# Substitutions in a minibinder against glycine cleavage system protein H

On bacterial glycine cleavage system protein H, the binder covers one face of a helix near the N-terminus and a neighboring patch of strands and loops rich in methionine and aromatic side chains. The binder has 67 residues and three helices.

Target sequence: MAKHESAWKTMLNFYKAERAEEKAPMMYQDVWLKTKSHQRLILGLTDSAKAELTTVTAIDWPSVGTELAAGDPLVTLHGATTKKVVTTPFSGTVTAVNADLNTNPSPITTNVQKDNWLVKLRAQ

Starting binder sequence: NPKKLSQSERIAIFKEINLLKRFKKYVKEKGNLSEETRKELKEYFRKEKEYLKELAGDDSILIELLQ

This is the structural model for those sequences.
């Protein structure tokens, strides 16, 4: 009797758990997305996209102040023989790029997902 | 407006789609649900996916996310 969880209680328990992970990023293709107040967005590289990479030797970054449209290139990751274009699912003006990865991109293949943030956007 | 969603509308729908995906995974991994409860939740997922698809309209990024 008390072992079965109703659909209603299952939904309630899920939302309790999601509240505890409220800051967990949302996912789309190669990027994860976090939102902050005032339409500020942080986009980073997912672990699934990371797993597809070999050594990354350089990253092409957008300039701070650049306006991006949804579907535009966010960054381009360069390996020895390949490149990967990562696109943004959302529009906005670039406000920051990851300075650590700008200085040295090699950790991108070993970083935990949160440390692989790439670009911050301000939505219009 | 079937022509174009605002950025705030797109973000809201994106969040709802991600929540639905996470809930579906949560249900799949849950160990103590009866078959009847699983049936009820599958119907909920079907209805919610249809609703979110209508909200997404022709937005190719949101439609792809719903796949």
């Amino acid at each position: 009797m008390a072992k079965h969880e109703s659909a209603w209680k299952t939904m309630l328990n899920f939302y309790k758990a999601e509240r505890a992970e409220e800051k967990a990023p949302m996912m789309y293709q190669d990027v994860w997305l976090k939102t902050k107040s005032h339409q500020r967005l942080i986009l980073g590289l997912t672990d699934s996209a990371k797993a597809e990479l070999t050594t990354v030797t350089a990253i092409d970054w957008p300039s701070v102040g650049t306006e991006l449209a949804a579907g535009d290139p966010l960054v381009t990751l360069h390996g020895a023989t390949t490149k990967k274009v990562v696109t943004t699912p959302f529009s906005g003006t670039v406000t920051a790029v990851n300075a650590d990865l700008n200085t040295n991109p090699s950790p991108i293949t070993t970083n935990v997902q949160k440390d692989n943030w790439l670009v911050k956007l301000r939505a219009q | 407006n079937p022509k174009k969603l605002s950025q705030s509308e797109r973000i809201a729908i994106f969040k709802e789609i991600n929540l639905l995906k996470r809930f579906k995974k949560y249900v799949k991994e849950k160990g103590n649900l009866s078959e009847e409860t699983r049936k009820e939740l599958k119907e909920y997922f079907r209805k919610e996916k249809e609703y979110l698809k209508e909200l997404a309209g022709d937005d190719s990024i949101l439609i792809e996310l719903l796949q």

All structures and binding effects here are computed predictions, with no experimental measurement behind them. Each mutant is built from and compared with the parent sequence, meaning the best design so far.

## L33V and L41A

What happens when binder Leu33, in a loop, and Leu41, in helix 2, both shrink?

Prediction: The pair is harmless but brings no gain, so the parent sequence stays. Val33 loses target Thr10 and only grazes Met11, while Ala41 trades target Ala7, Thr10 and Met11 for Trp8. The binder shifts, and new contacts, such as its Phe23 against target Trp8 and Leu12, may offset the losses.

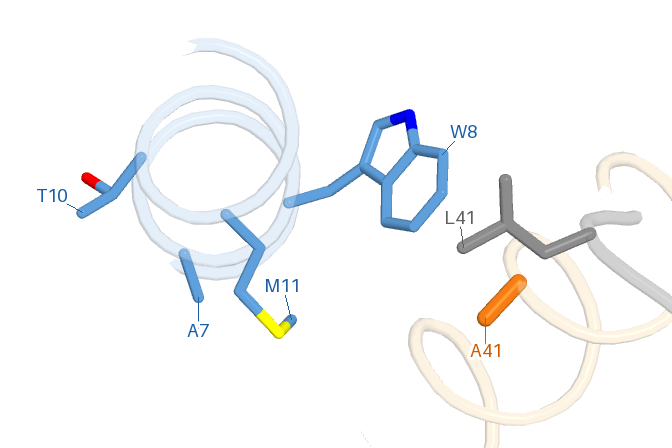
L41A beside target Ala7, Trp8, Thr10 and Met11, with the old side chain gray, the new one orange and target residues blue. Only one of the repeated predictions is pictured each time, with dashes for its possible hydrogen bonds; the text goes by what most predictions agree on, which may be fewer bonds.

## K15H and L19E

How does binder helix 1 respond to histidine at 15 and glutamate at 19?

Prediction: The effect is neutral, and neither is kept. His15 rests on target Met26 as lysine did. Glu19 retains the leucine's contact with target Phe14 and adds Tyr15, but sits near target Glu18, where charge repulsion may cancel any benefit.

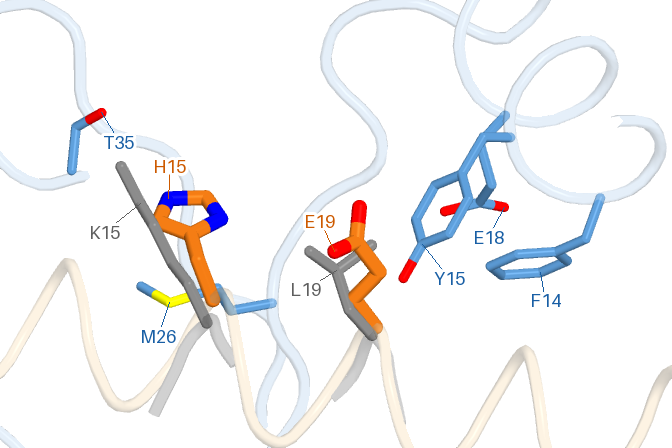
L19E and K15H with target Phe14, Tyr15, Glu18 and Met26.

## V27N and K30Y

Does it matter if binder Val27, in helix 1, becomes asparagine and Lys30, in the following loop, becomes tyrosine?

Prediction: These substitutions are harmless, leaving the parent sequence in place. Position 27 only brushes target Thr10 either way, and neither residue at 30 has a lasting partner here. Binder Leu33 and Leu41 lose target Thr10 at no evident cost.

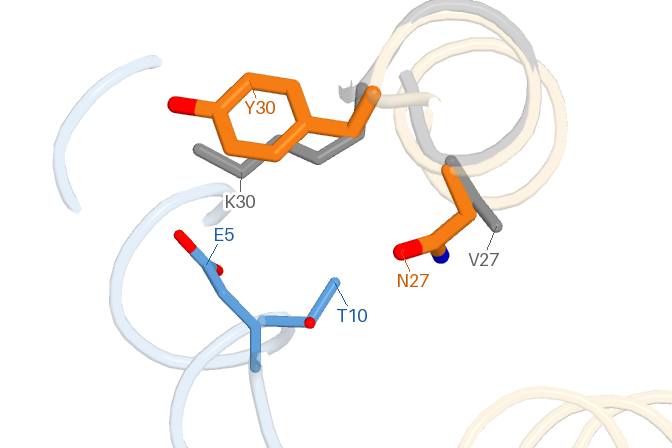
K30Y and V27N with target Glu5 and Thr10.

## R10W and F14V

What follows from tryptophan at 10 and valine at 14 in binder helix 1?

Prediction: The combination is harmful and is dropped. In the parent sequence, Arg10 hydrogen-bonds to the backbone of target Pro89 and lies against Phe90, while binder Phe14 nestles among target Met26, Tyr28, Leu33 and Phe90. The mutant cannot be placed reliably on the target, and either substitution could be responsible.

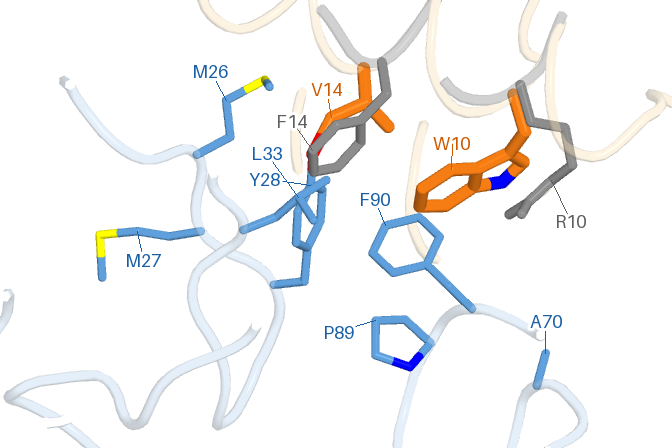
F14V and R10W with target Met26, Tyr28, Leu33, Pro89 and Phe90.

## F14Y and F23Y

What does adding a hydroxyl to both Phe14 and Phe23 of binder helix 1 do?

Prediction: It is harmful, so both phenylalanines stay. Binder Phe23 had touched target Thr10, Met11 and Phe14, and binder Phe14 had occupied the hydrophobic patch around target Leu33. No dependable binding arrangement emerges, perhaps because burying a hydroxyl is costly at one or both sites.

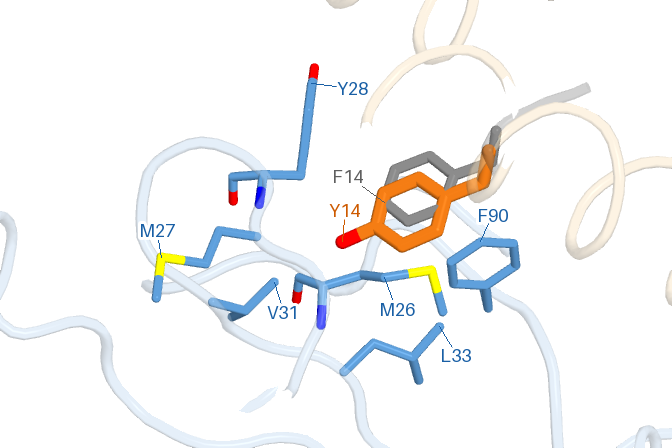
F14Y with target Met26, Tyr28, Leu33 and Phe90.

## T37S and E64D

How does the binder fare with one carbon fewer at both 37, in helix 2, and 64, in helix 3?

Prediction: The pair is helpful, and this mutant becomes the parent sequence. Ser37 keeps threonine's hydrogen bond to the backbone of target Glu5 and adds one to that of Ala7, though contact with Ser6 goes. Binder Asn32 also gains a backbone bond to target Glu5. Asp64 bonds to target Tyr28 and Gln29 as glutamate did. A closer fit near the target's N-terminus is plausible, but neither substitution is tested alone.

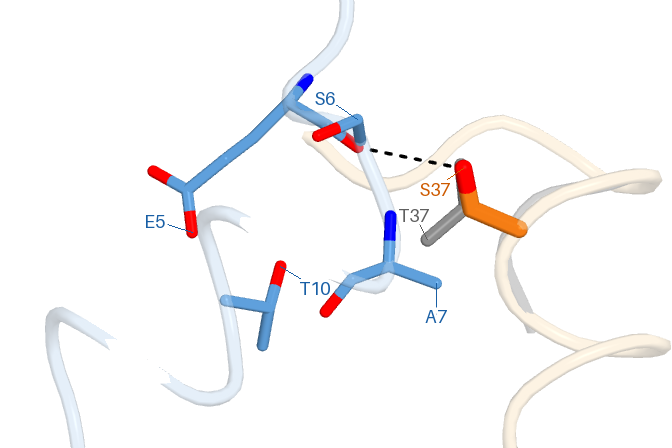
T37S with target Glu5, Ser6, Ala7 and Thr10.

## I61V and D64M

What if binder helix 3 carries valine at 61 and methionine at 64?

Prediction: This change is harmful and is not kept. Val61 still meets target Tyr28 and Pro89 but no longer reaches Ala70. Met64 lies against target Tyr28 without the aspartate's hydrogen bonds to Tyr28 and Gln29. Either loss could account for the result.

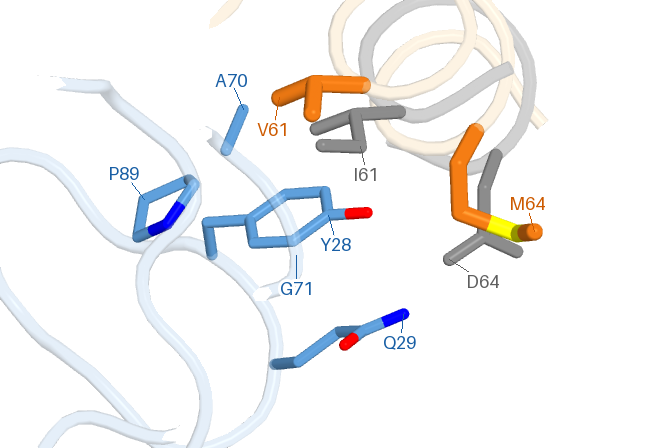
I61V and D64M with target Tyr28, Gln29, Ala70 and Pro89.

## Q7E, N18F and F23I

What comes of placing glutamate at 7, phenylalanine at 18 and isoleucine at 23 along binder helix 1?

Prediction: Together they are helpful, and all three are carried forward. Glu7 preserves glutamine's hydrogen bonds to target Ser91. Phe18 gives up a bond to the backbone of target Met27 and lies across Met26 and Met27, whose flexible nonpolar side chains suit a ring. Ile23 holds target Met11 and Phe14 but releases Thr10. Binder Ile11 and Lys15 gain target Leu41 and Thr35, respectively, while binder Asp64 loses its bond to Gln29. Better nonpolar packing may explain the shared gain.

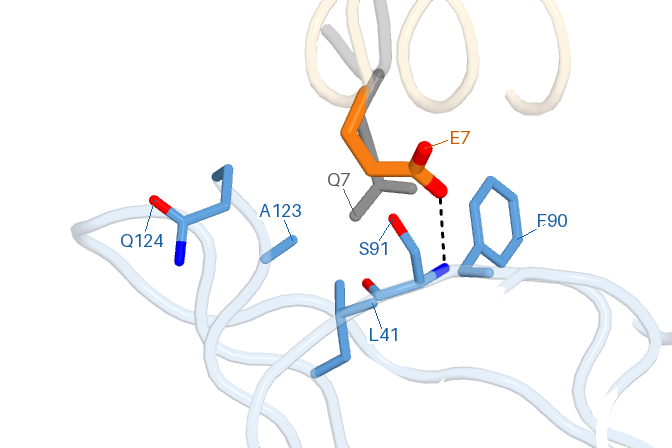
Q7E with target Phe90, Ser91 and Ala123.

## S8K and F14M

How do lysine at 8 and methionine at 14 affect binder helix 1?

Prediction: They prove harmless, with no advantage, and are not adopted. Ser8 had skimmed target Gln39 and Gln124, whereas Lys8 reaches target His38. Met14 keeps target Met26, Leu33 and Phe90 but loses Tyr28, suggesting that a long nonpolar chain can do much of the ring's job.

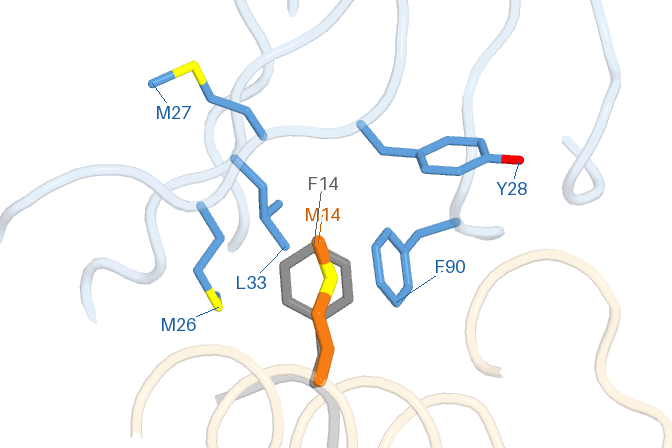
F14M with target Met26, Tyr28, Leu33 and Phe90.

## S8K and F45M

What if binder Lys8 comes instead with methionine at 45, in helix 2?

Prediction: This pairing is helpful and enters the parent sequence. Lys8, like serine, only skims target Gln39 and Gln124, and Met45 loses phenylalanine's faint contact with target Met11. Binder Arg22 gains target Lys23 while other contacts lapse, so the contacts do not clearly explain the improvement.

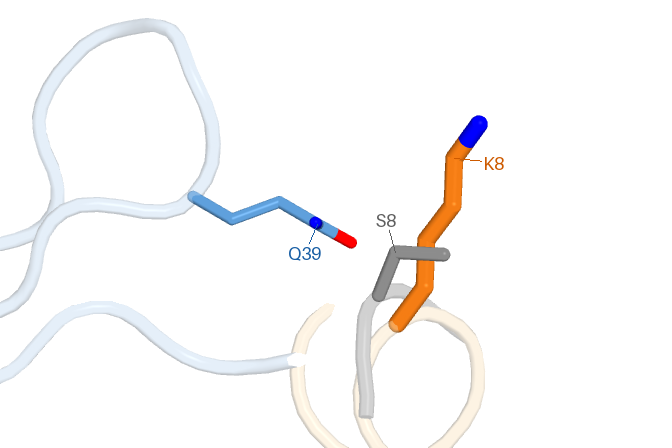
S8K with target Gln39.

## F18N and S60K

What results from returning binder position 18 to asparagine while putting lysine at 60, in helix 3?

Prediction: The result is harmful, and the parent sequence stands. Asn18 recovers the hydrogen bond to the backbone of target Met27 but loses the ring's packing against that residue. Position 60 has no stable target contact in either form, so losing Phe18 is the likelier cause, though this is unproven.

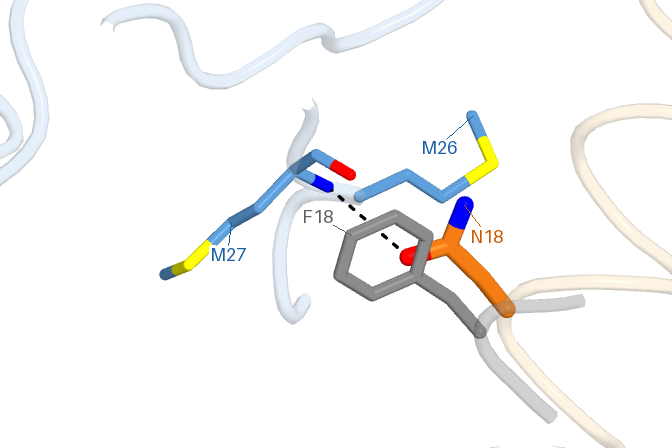
F18N with target Met26 and Met27.

## R10V and L41F

How does the binder take valine at 10, in helix 1, with phenylalanine at 41, in helix 2?

Prediction: The substitutions are severely harmful and are discarded. The mutant has no trustworthy position on the target. Valine cannot supply arginine's side-chain bond to target Pro89, and a ring may crowd the site where leucine met target Ala7, Thr10 and Met11.

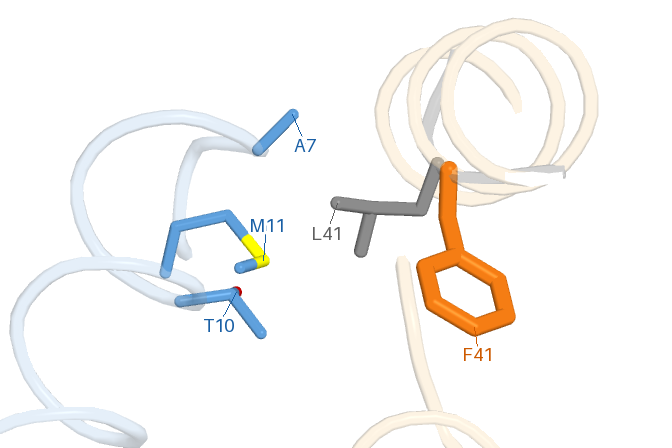
L41F, overlaid on the parent sequence's pose, with target Ala7, Thr10 and Met11.

## L19K and L65A

What happens when binder Leu19, in helix 1, becomes lysine and Leu65, in helix 3, becomes alanine?

Prediction: The mutant takes over as the parent sequence, because the pair is helpful. Lys19 adds target Tyr15 to the leucine's contact with Phe14. Its charge may suit nearby target Glu18, although no salt bridge appears between them. Ala65 still touches target Tyr28, and binder Ile61 picks up target Ala70. Either substitution may contribute.

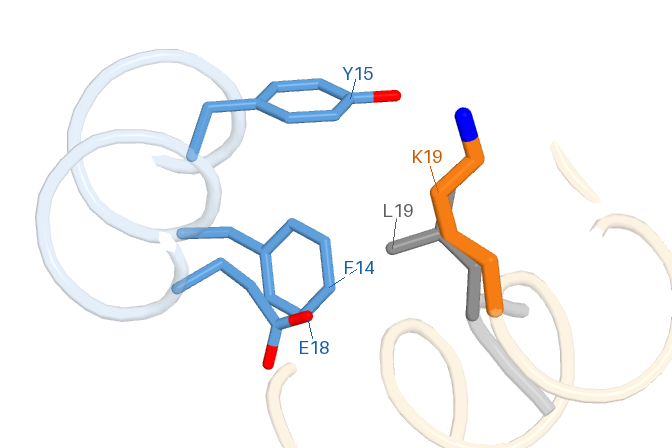
L19K with target Phe14, Tyr15 and Glu18.

## R10E, Y26H and S34N

What is the effect of glutamate at 10 and histidine at 26 in binder helix 1, plus asparagine at loop position 34?

Prediction: The set is very harmful, and none of it is retained. Previously Arg10 bonded to target Pro89, Tyr26 covered target Thr10 and Phe14, and Ser34 made a backbone hydrogen bond with target His4. No convincing complex is modelled now. Glutamate cannot donate arginine's hydrogen bond, which is one possible cause among the three changes.

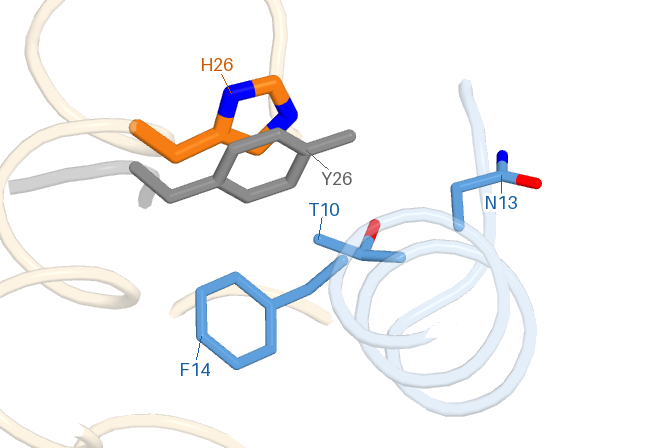
Y26H, overlaid on the parent sequence's pose, with target Thr10, Asn13 and Phe14.

## I11Y and Y44F

How do tyrosine at 11, in binder helix 1, and phenylalanine at 44, in helix 2, compare with the parent sequence?

Prediction: They are harmful and are left behind. Ile11 had fitted against target Leu41 and Phe90. Tyr11 keeps Phe90, leaves Leu41 and spreads to target Met26, Thr35, Ser37 and His38, while Phe44 retains target Met11. Binder Glu7 and Arg10 both lose their packing against target Phe90, so the larger ring may gain contacts at its neighbors' expense.

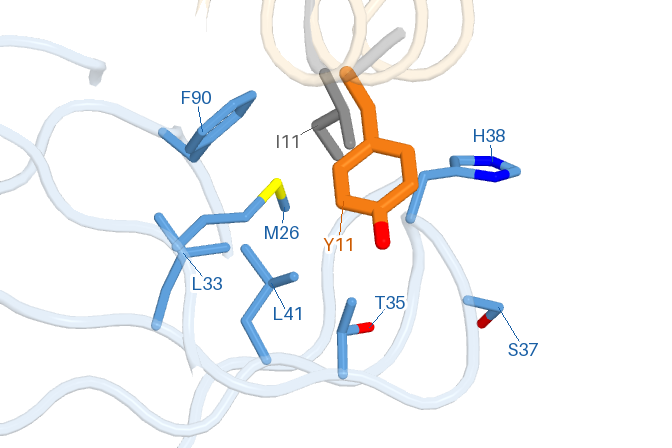
I11Y with target Met26, Thr35, His38, Leu41 and Phe90.

## Y44A and D64E

What follows when binder Tyr44 is cut to alanine and position 64 returns to glutamate?

Prediction: The exchange is harmless overall, and the parent sequence is unchanged. Ala44 loses target Met11, while Glu64 keeps the bond to target Tyr28 and restores one to Gln29. Binder Ser37 and Ala65 lose contacts with target Glu5 and Tyr28, respectively. These effects may balance, or each may be small.

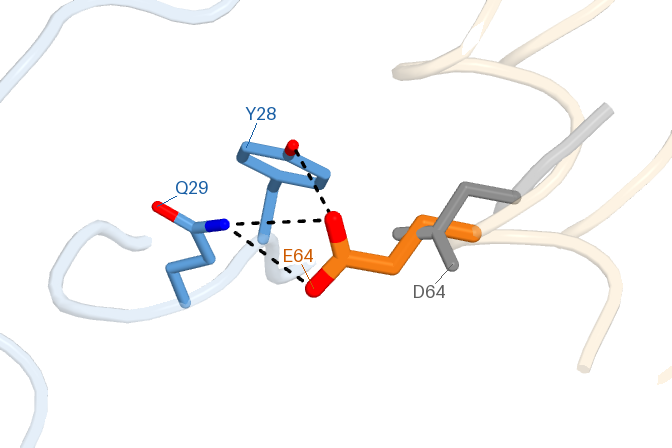
D64E with target Tyr28 and Gln29.

## The resulting design

The best design carries Q7E, S8K, N18F, L19K, F23I, T37S, F45M, E64D and L65A. It is predicted to be far better than the start, with a confidently modelled interface.

Final binder sequence: NPKKLSEKERIAIFKEIFKLKRIKKYVKEKGNLSEESRKELKEYMRKEKEYLKELAGDDSILIDALQ

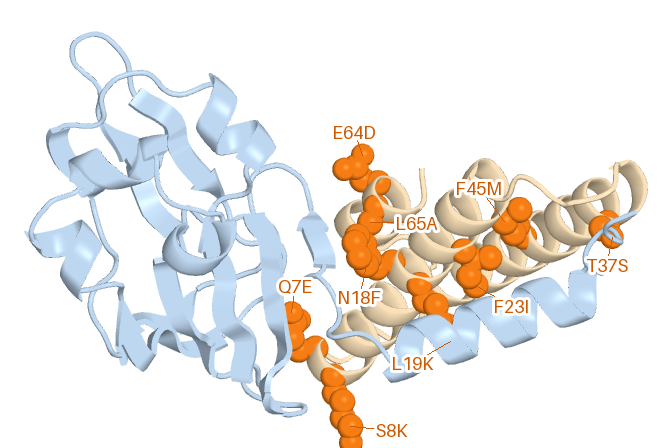
The whole final complex, with the target pale blue, the binder pale orange and side chains that differ from the start as orange spheres.

## What this target wants from a binder

On the strand and loop patch, the predictions favor a nonpolar face on binder helix 1: isoleucine at 11 against target Leu41 and Phe90, phenylalanine or perhaps methionine at 14 against target Met26, Leu33 and Phe90, and phenylalanine at 18 across target Met26 and Met27. Hydrogen bonds border this face, from binder Glu7 to target Ser91, binder Arg10 to the backbone of target Pro89, and an acidic residue at binder position 64 to target Tyr28, with binder Ile61 packed alongside.

Along the target helix, they favor binder Lys19, Ile23 and Tyr26 around target Phe14, with binder Arg22 forming a salt bridge to target Glu18. A small hydroxyl side chain at binder position 37 suits the backbone near target Glu5.

The predictions argue most strongly against replacing binder Arg10, since every mutant lacking it loses a reliable fit. They also disfavor mutants with valine at binder position 14, tyrosines at 14 and 23, a ring at 11 or 41, or valine at 61 with methionine at 64. Because the substitutions always come in groups, each single-position preference remains an inference.